# Side-chain chemistry of a minibinder against a bacterial DUF5329 protein

How do you get a small helical protein to hold a surface that mixes charges, polar loops and exposed hydrophobic groups? That was the problem posed by this site on a bacterial DUF5329 domain-containing protein. Covering such a surface strips water from its polar groups, a cost the new contacts have to repay.

Target sequence: MNKLLFIMLSIFSLNLFASTQDEIDHLMSFVAATDCKYERNGTMHNGAEAAEHINKKYEYFFDDIKSTEDFIKYSATKSKMTGKFYKVHCGKKPSIKSRDWLLTELEAYRGAQK

Starting binder, 64 residues: SELDRLIAEAKAAPTKSQRLDLLDKIWENVAYDAKKAGGEGAEEFIENLEKYLKSVVAEVYAAN

The target presented a helix (H53, K56, K57, E59, Y60, D63), a strand-and-turn region (R40 to H45) and a loop (S79 to Y86). The binder met these with helices 2 and 3. All structures and binding outcomes here were computed, and none was measured. Each variant was compared with the template, meaning the best design up to that point.

## 1. D24->V

Binder D24, on helix 2, hydrogen-bonded to target N41 and S79 and rested against M81. With valine there, the design was far less likely to bind, by the model.

No reliable bound arrangement emerged. Valine's side chain cannot hydrogen-bond, so it probably left the target's polar groups without a partner.

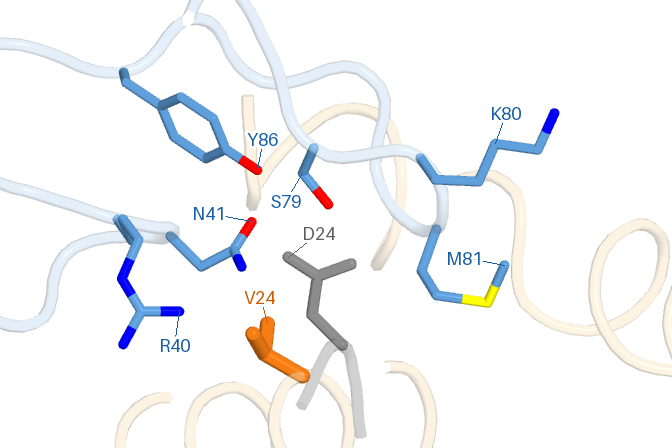
D24->V laid onto the template's pose near target N41, S79 and M81, with the old side chain gray, the new one orange and target residues blue. Each close-up shows one of several predicted models, with close polar atoms joined by dashes; the text counts only contacts that most of the models share.

## 2. Y61->K

On helix 3, binder Y61 lay against target K84. The lysine variant was predicted to bind more tightly and became the template.

K61 contacted target T82 and hydrogen-bonded to its backbone, while binder L20 lost touch with target N41. A flexible amine reaching a backbone carbonyl plausibly suited this loop better than a ring leaning on a lysine.

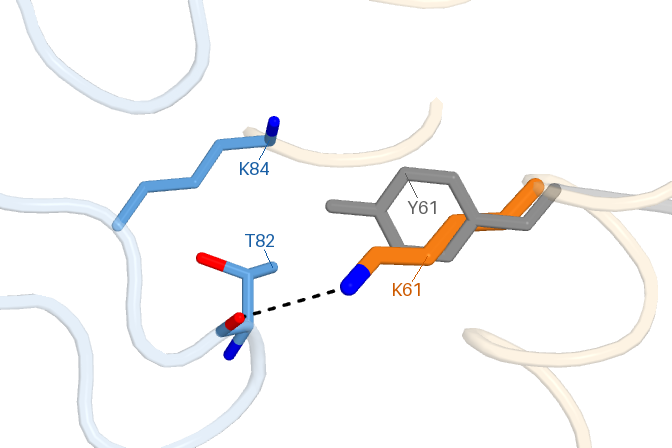
Y61->K with target T82 and K84.

## 3. D24->E

This change lengthened binder D24, the partner of target N41, S79 and M81, by one methylene. Predicted affinity was about the same, and the template kept aspartate.

E24 still hydrogen-bonded to target S79, and traded N41 and M81 for a hydrogen bond to Y86 and a salt bridge with K57. Binder L20 regained target N41, and binder E50 met target K80. The site apparently offered enough alternative partners for a longer acid.

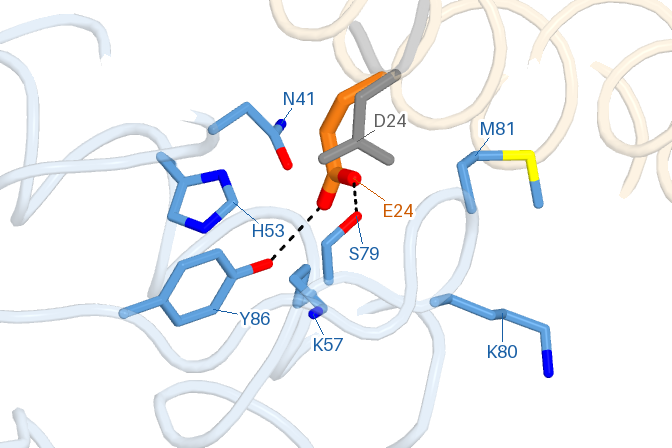
D24->E among target N41, K57, S79 and Y86.

## 4. K35->Y

Binder K35, on helix 2, ran along target Y60 and hydrogen-bonded to its backbone. The modelled interface deteriorated sharply with tyrosine.

Y35 still touched Y60 but hydrogen-bonded to target D63 instead, and the salt bridge between binder D21 and target R40 disappeared. The new bond seemingly could not make up for these losses.

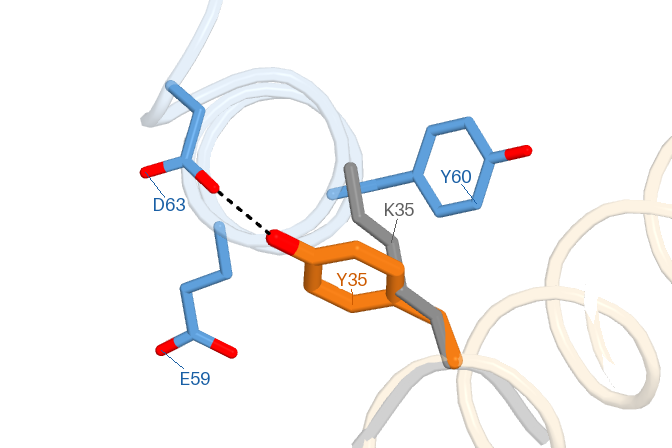
K35->Y beside target E59, Y60 and D63.

## 5. L23->K

Binder L23, on helix 2, only grazed target M81. Lysine here was expected to hurt badly.

The model could not place the variant with confidence, which so slight a contact does not explain. Leucine may have supported the binder's own helix packing, where a buried charge would be costly.

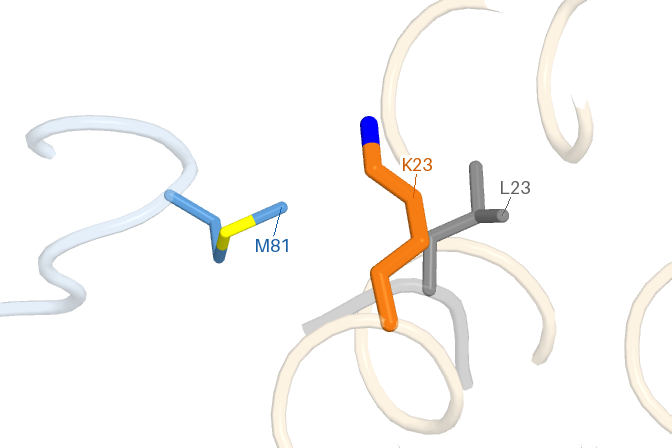
L23->K near target M81.

## 6. Y32->R

In the template, Y32 on helix 2 hydrogen-bonded to target E59. Predicted affinity was higher with arginine, and the change was carried forward.

R32 formed a salt bridge with E59, and this charge pairing was the likely benefit. Other contacts appeared too: binder W27 with target F61, binder I46 with target Y60, and a salt bridge from binder E28 to target R40.

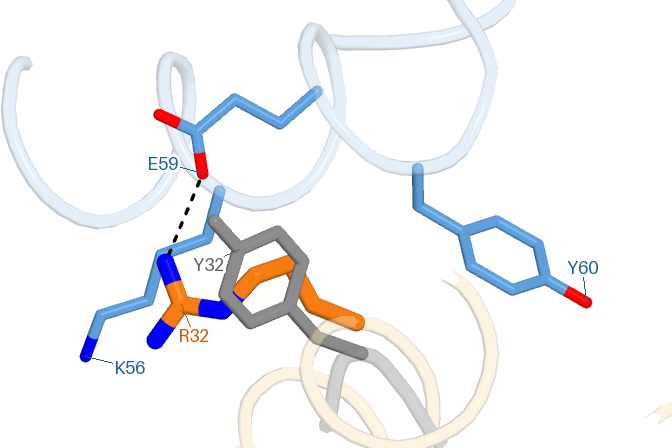
Y32->R with target K56, E59 and Y60.

## 7. D24->Y

Binder D24 now had a salt bridge with target R40 alongside its contacts with N41, S79 and M81. Tyrosine made binding much less likely, by the model.

There was no trustworthy complex to inspect. Tyrosine can hydrogen-bond, but a neutral hydroxyl on a large ring was presumably a poor substitute for a compact carboxylate.

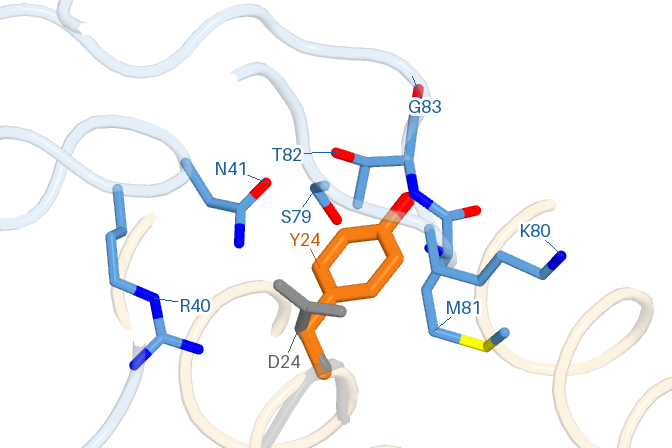
D24->Y laid onto the template's pose near target R40, N41, S79 and M81.

## 8. D24->F

Phenylalanine replaced the same binder aspartate, amid target R40, N41, S79 and M81. This variant was predicted to bind far more weakly.

Its placement was also uncertain. Aromatic rings often pair well with methionine, but any such benefit was probably outweighed by stranding the surrounding polar groups.

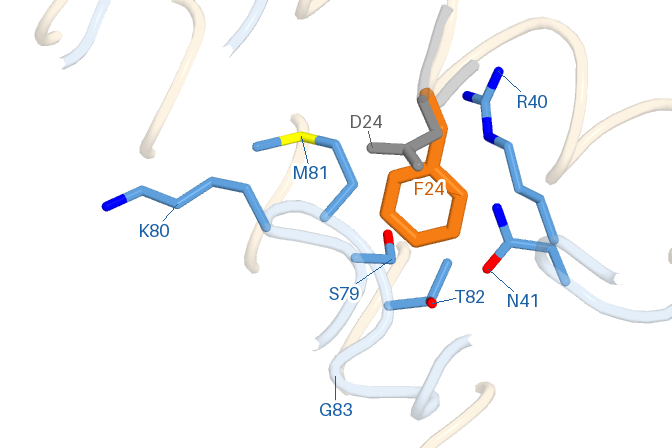
D24->F laid onto the template's pose beside target R40, N41, S79 and M81.

## 9. R32->D

This change reversed the charge of binder R32, the salt-bridge partner of target E59. Predicted affinity fell steeply.

D32 made only glancing contact with target K56 and Y60. The contacts that had arrived with arginine vanished, and binder K25 sat near the like-charged target R40. The order of arginine, then tyrosine, then aspartate suggested a need to reach E59 with a hydrogen-bond donor, ideally a positive one.

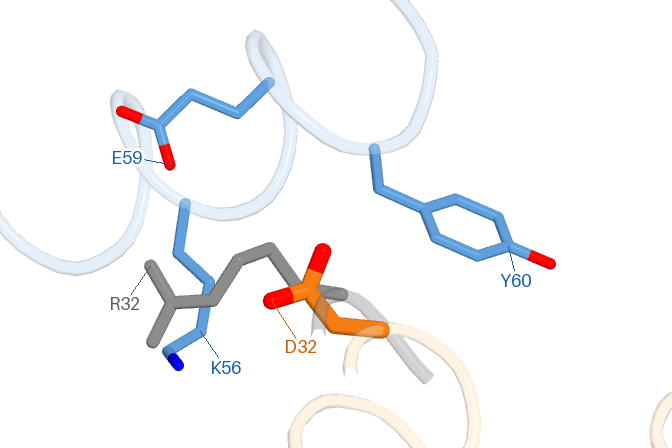
R32->D near target K56, E59 and Y60.

## 10. E50->W

Binder E50, on helix 3, formed a salt bridge with target K80. Swapping it for tryptophan was expected to hurt.

W50 lay against target K80 and M81, and neighbouring contacts were reshuffled. Despite some gains, binder L20, D24 and W27 lost their packing with target T82, M81 and Y60, respectively. The added bulk apparently did not repay the lost charge pair and the disturbance.

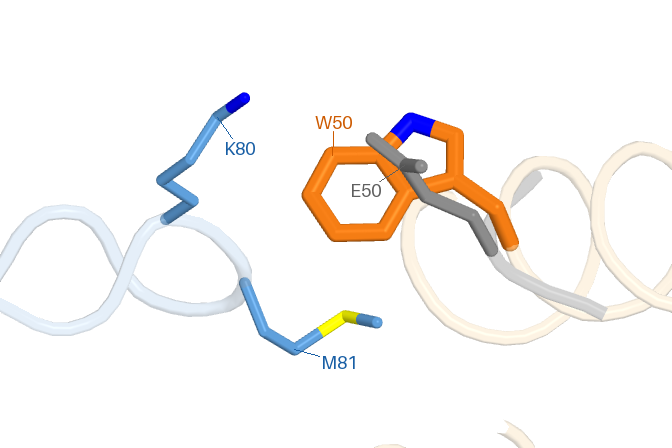
E50->W with target K80 and M81.

## 11. V57->Y

Binder V57, on helix 3, nestled against target M81 and T82. With tyrosine, the modelled interface deteriorated greatly.

Y57 kept only T82. Binder K61 lost its hydrogen bond to the T82 backbone, and binder L20 and W27 parted from target T82 and F61, respectively. The ring was probably too large to let the target loop sit close.

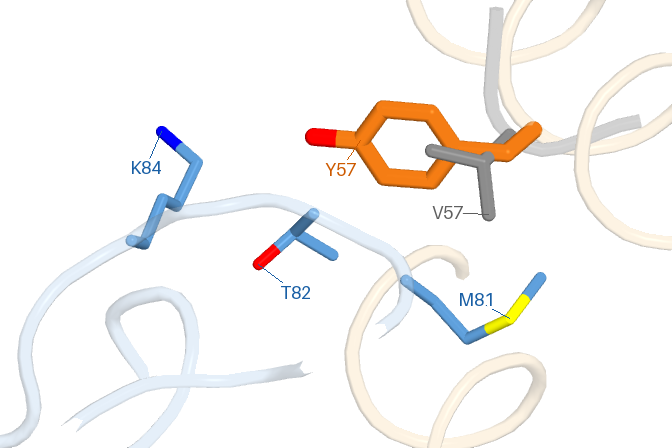
V57->Y beside target M81, T82 and K84.

## 12. L20->Y

On helix 2, binder L20 touched target T82. The tyrosine variant was predicted to bind more weakly.

Y20 reached target N41 and K84 as well as T82. However, binder D21 lost its hold on N41, and binder K61 lost its backbone hydrogen bond to T82. Broader contact seems to have come at the price of more valuable polar bonds.

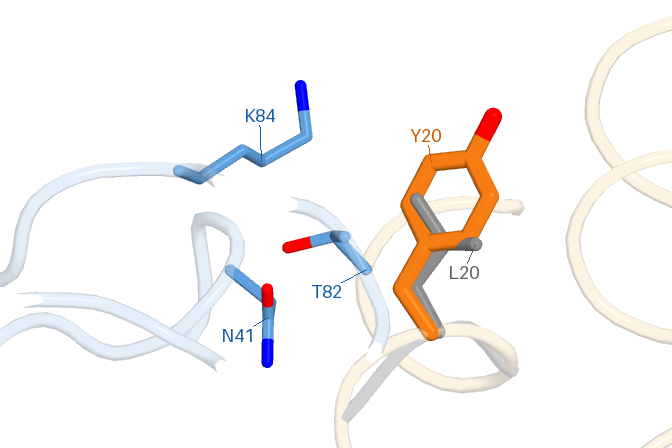
L20->Y with target N41, T82 and K84.

## 13. D24->H

Histidine took the place of binder D24 among target R40, N41, S79 and M81. By the model, the result was far less likely to bind.

No convincing pose was found. Histidine is polar but usually neutral, and glutamate was the only tolerated replacement, so the carboxylate itself was likely what mattered.

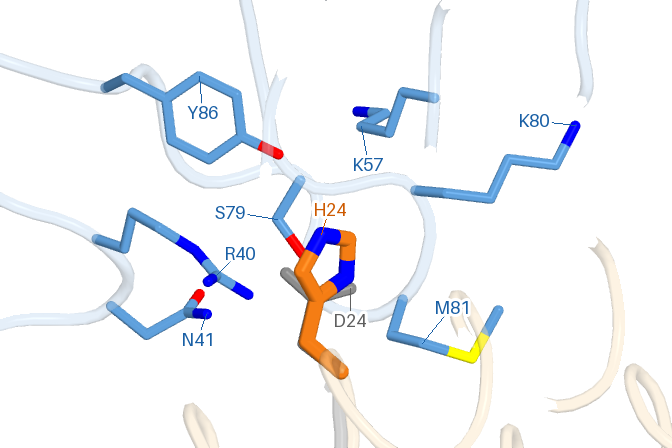
D24->H laid onto the template's pose among target R40, N41, K57 and S79.

## 14. K54->G

Binder K54, on helix 3, leaned on target M81. Removing its side chain left predicted affinity essentially unchanged, and lysine stayed in the template.

G54 hardly reached M81, and binder E50 lost its salt bridge with target K80. Binder D24 gained a hydrogen bond to the M81 backbone, which may have offset those losses.

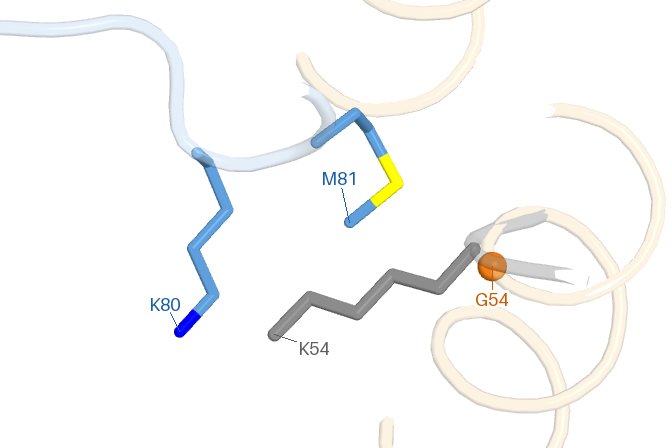
K54->G near target K80 and M81.

## 15. S17->L

Binder S17, near the start of helix 2, sat against target G42 and made a backbone hydrogen bond to T43. Predicted affinity was lower with leucine.

L17 still touched G42, but the hydrogen bond was gone. Binder L20 lost target T82, and binder K25 came close to the positive target R40. The larger side chain may have prevented the close approach that a backbone bond requires.

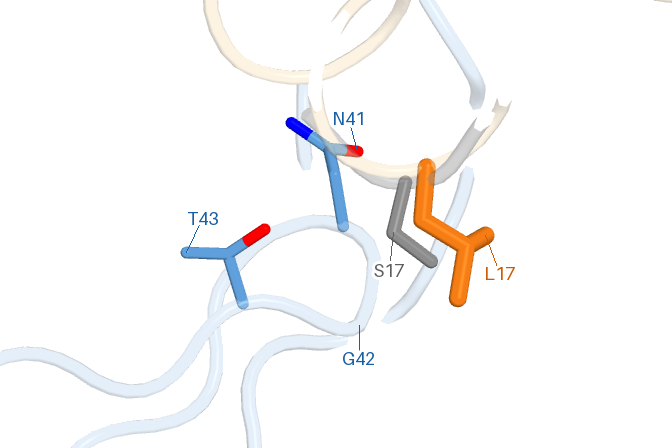
S17->L beside target N41, G42 and T43.

## 16. A31->G

The methyl group of binder A31, on helix 2, rested on target Y60. Trimming it to glycine was expected to hurt.

G31 scarcely met Y60, although binder E50 gained packing against target K80. Losing a snug nonpolar contact was a likely cause, and glycine's low helix propensity may have contributed.

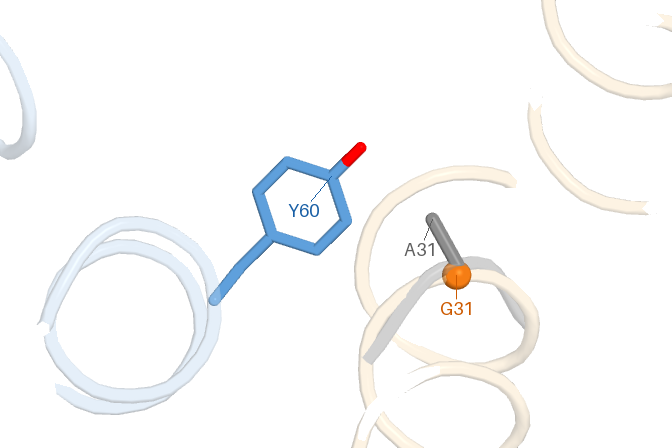
A31->G with target Y60.

## 17. D21->Q

Binder D21, on helix 2, formed a salt bridge with target R40, hydrogen-bonded to N41 and H45, and touched T43. The modelled interface deteriorated with glutamine.

Q21 held only N41. Among other rearrangements, binder D24 lost its hydrogen bond to N41, and binder E28 its salt bridge with R40. A longer, neutral amide apparently could not sustain the network around the aspartate.

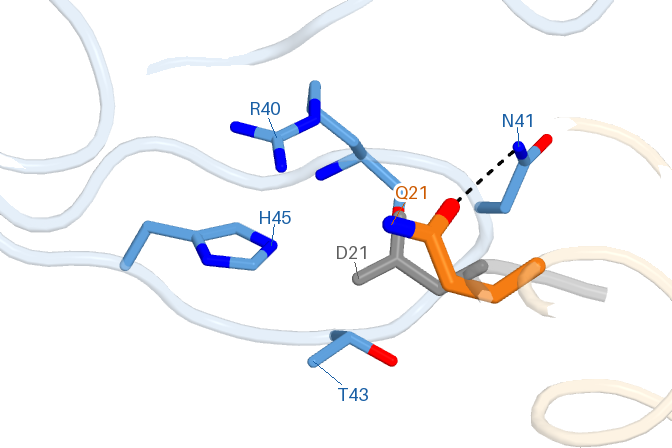
D21->Q among target R40, N41, T43 and H45.

## 18. E28->V

Binder E28, on helix 2, formed a salt bridge with target R40, hydrogen-bonded to H53, and lay against H53 and K57. The valine variant was predicted to bind more tightly and became the template.

V28 gave up the polar bonds and tucked against target H53, K56 and K57. A histidine ring and lysine methylenes offer considerable nonpolar surface, which valine probably covered without the cost of dehydrating a carboxylate.

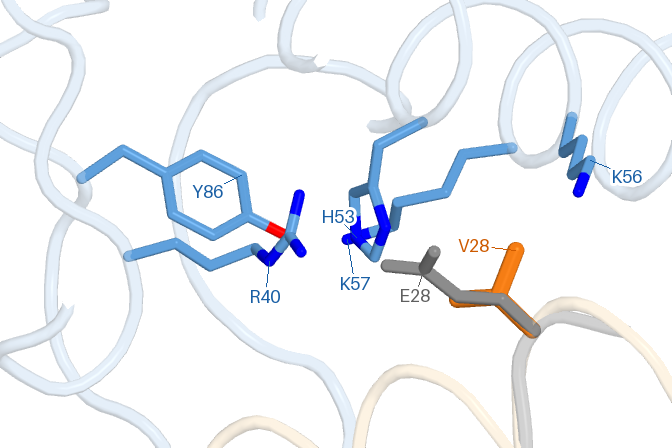
E28->V with target R40, H53, K56 and K57.

## What this target wants from a binder

The best design combined Y61->K, Y32->R and E28->V. By the model, it was far more likely to bind than the start, and its interface was predicted with confidence.

Final sequence: SELDRLIAEAKAAPTKSQRLDLLDKIWVNVARDAKKAGGEGAEEFIENLEKYLKSVVAEVKAAN

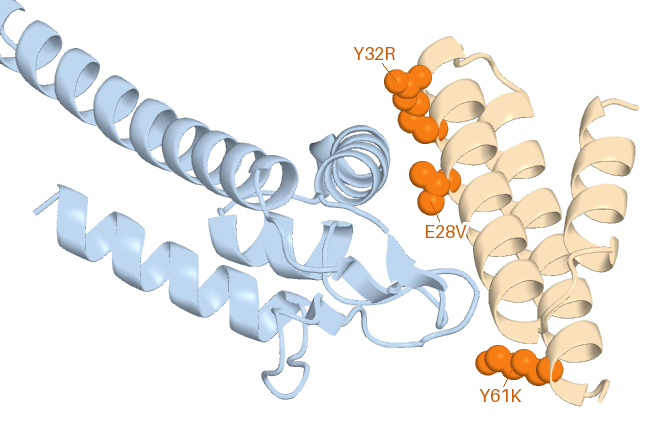
The whole final complex, with the target pale blue, the binder pale orange and side chains that differ from the start as orange spheres.

The predictions favored an acidic centre on binder helix 2. Position 24 needed a carboxylate near target S79, with aspartate and glutamate about equal, and binder D21 suited target R40, N41 and H45. Along the target helix, they favored small nonpolar residues at binder positions 28 and 31, arginine at 32 opposite target E59, and lysine at 35 reaching the backbone of target Y60. Binder W27 spanned target Y60, K80 and M81, but was never varied.

Against the target loop, the model preferred modest aliphatic side chains at binder positions 20 and 57, glutamate at 50 facing target K80, and lysine at 61 for the backbone of target T82. Binder position 54 tolerated losing its side chain.

The predictions argued against neutralizing binder positions 21 or 24, placing an acid at 32, charging 23, using glycine at 31, or adding bulk at 17, 20, 35, 50 or 57. Larger side chains often found new contacts, but in these models they tended to displace interactions that seemed to matter more.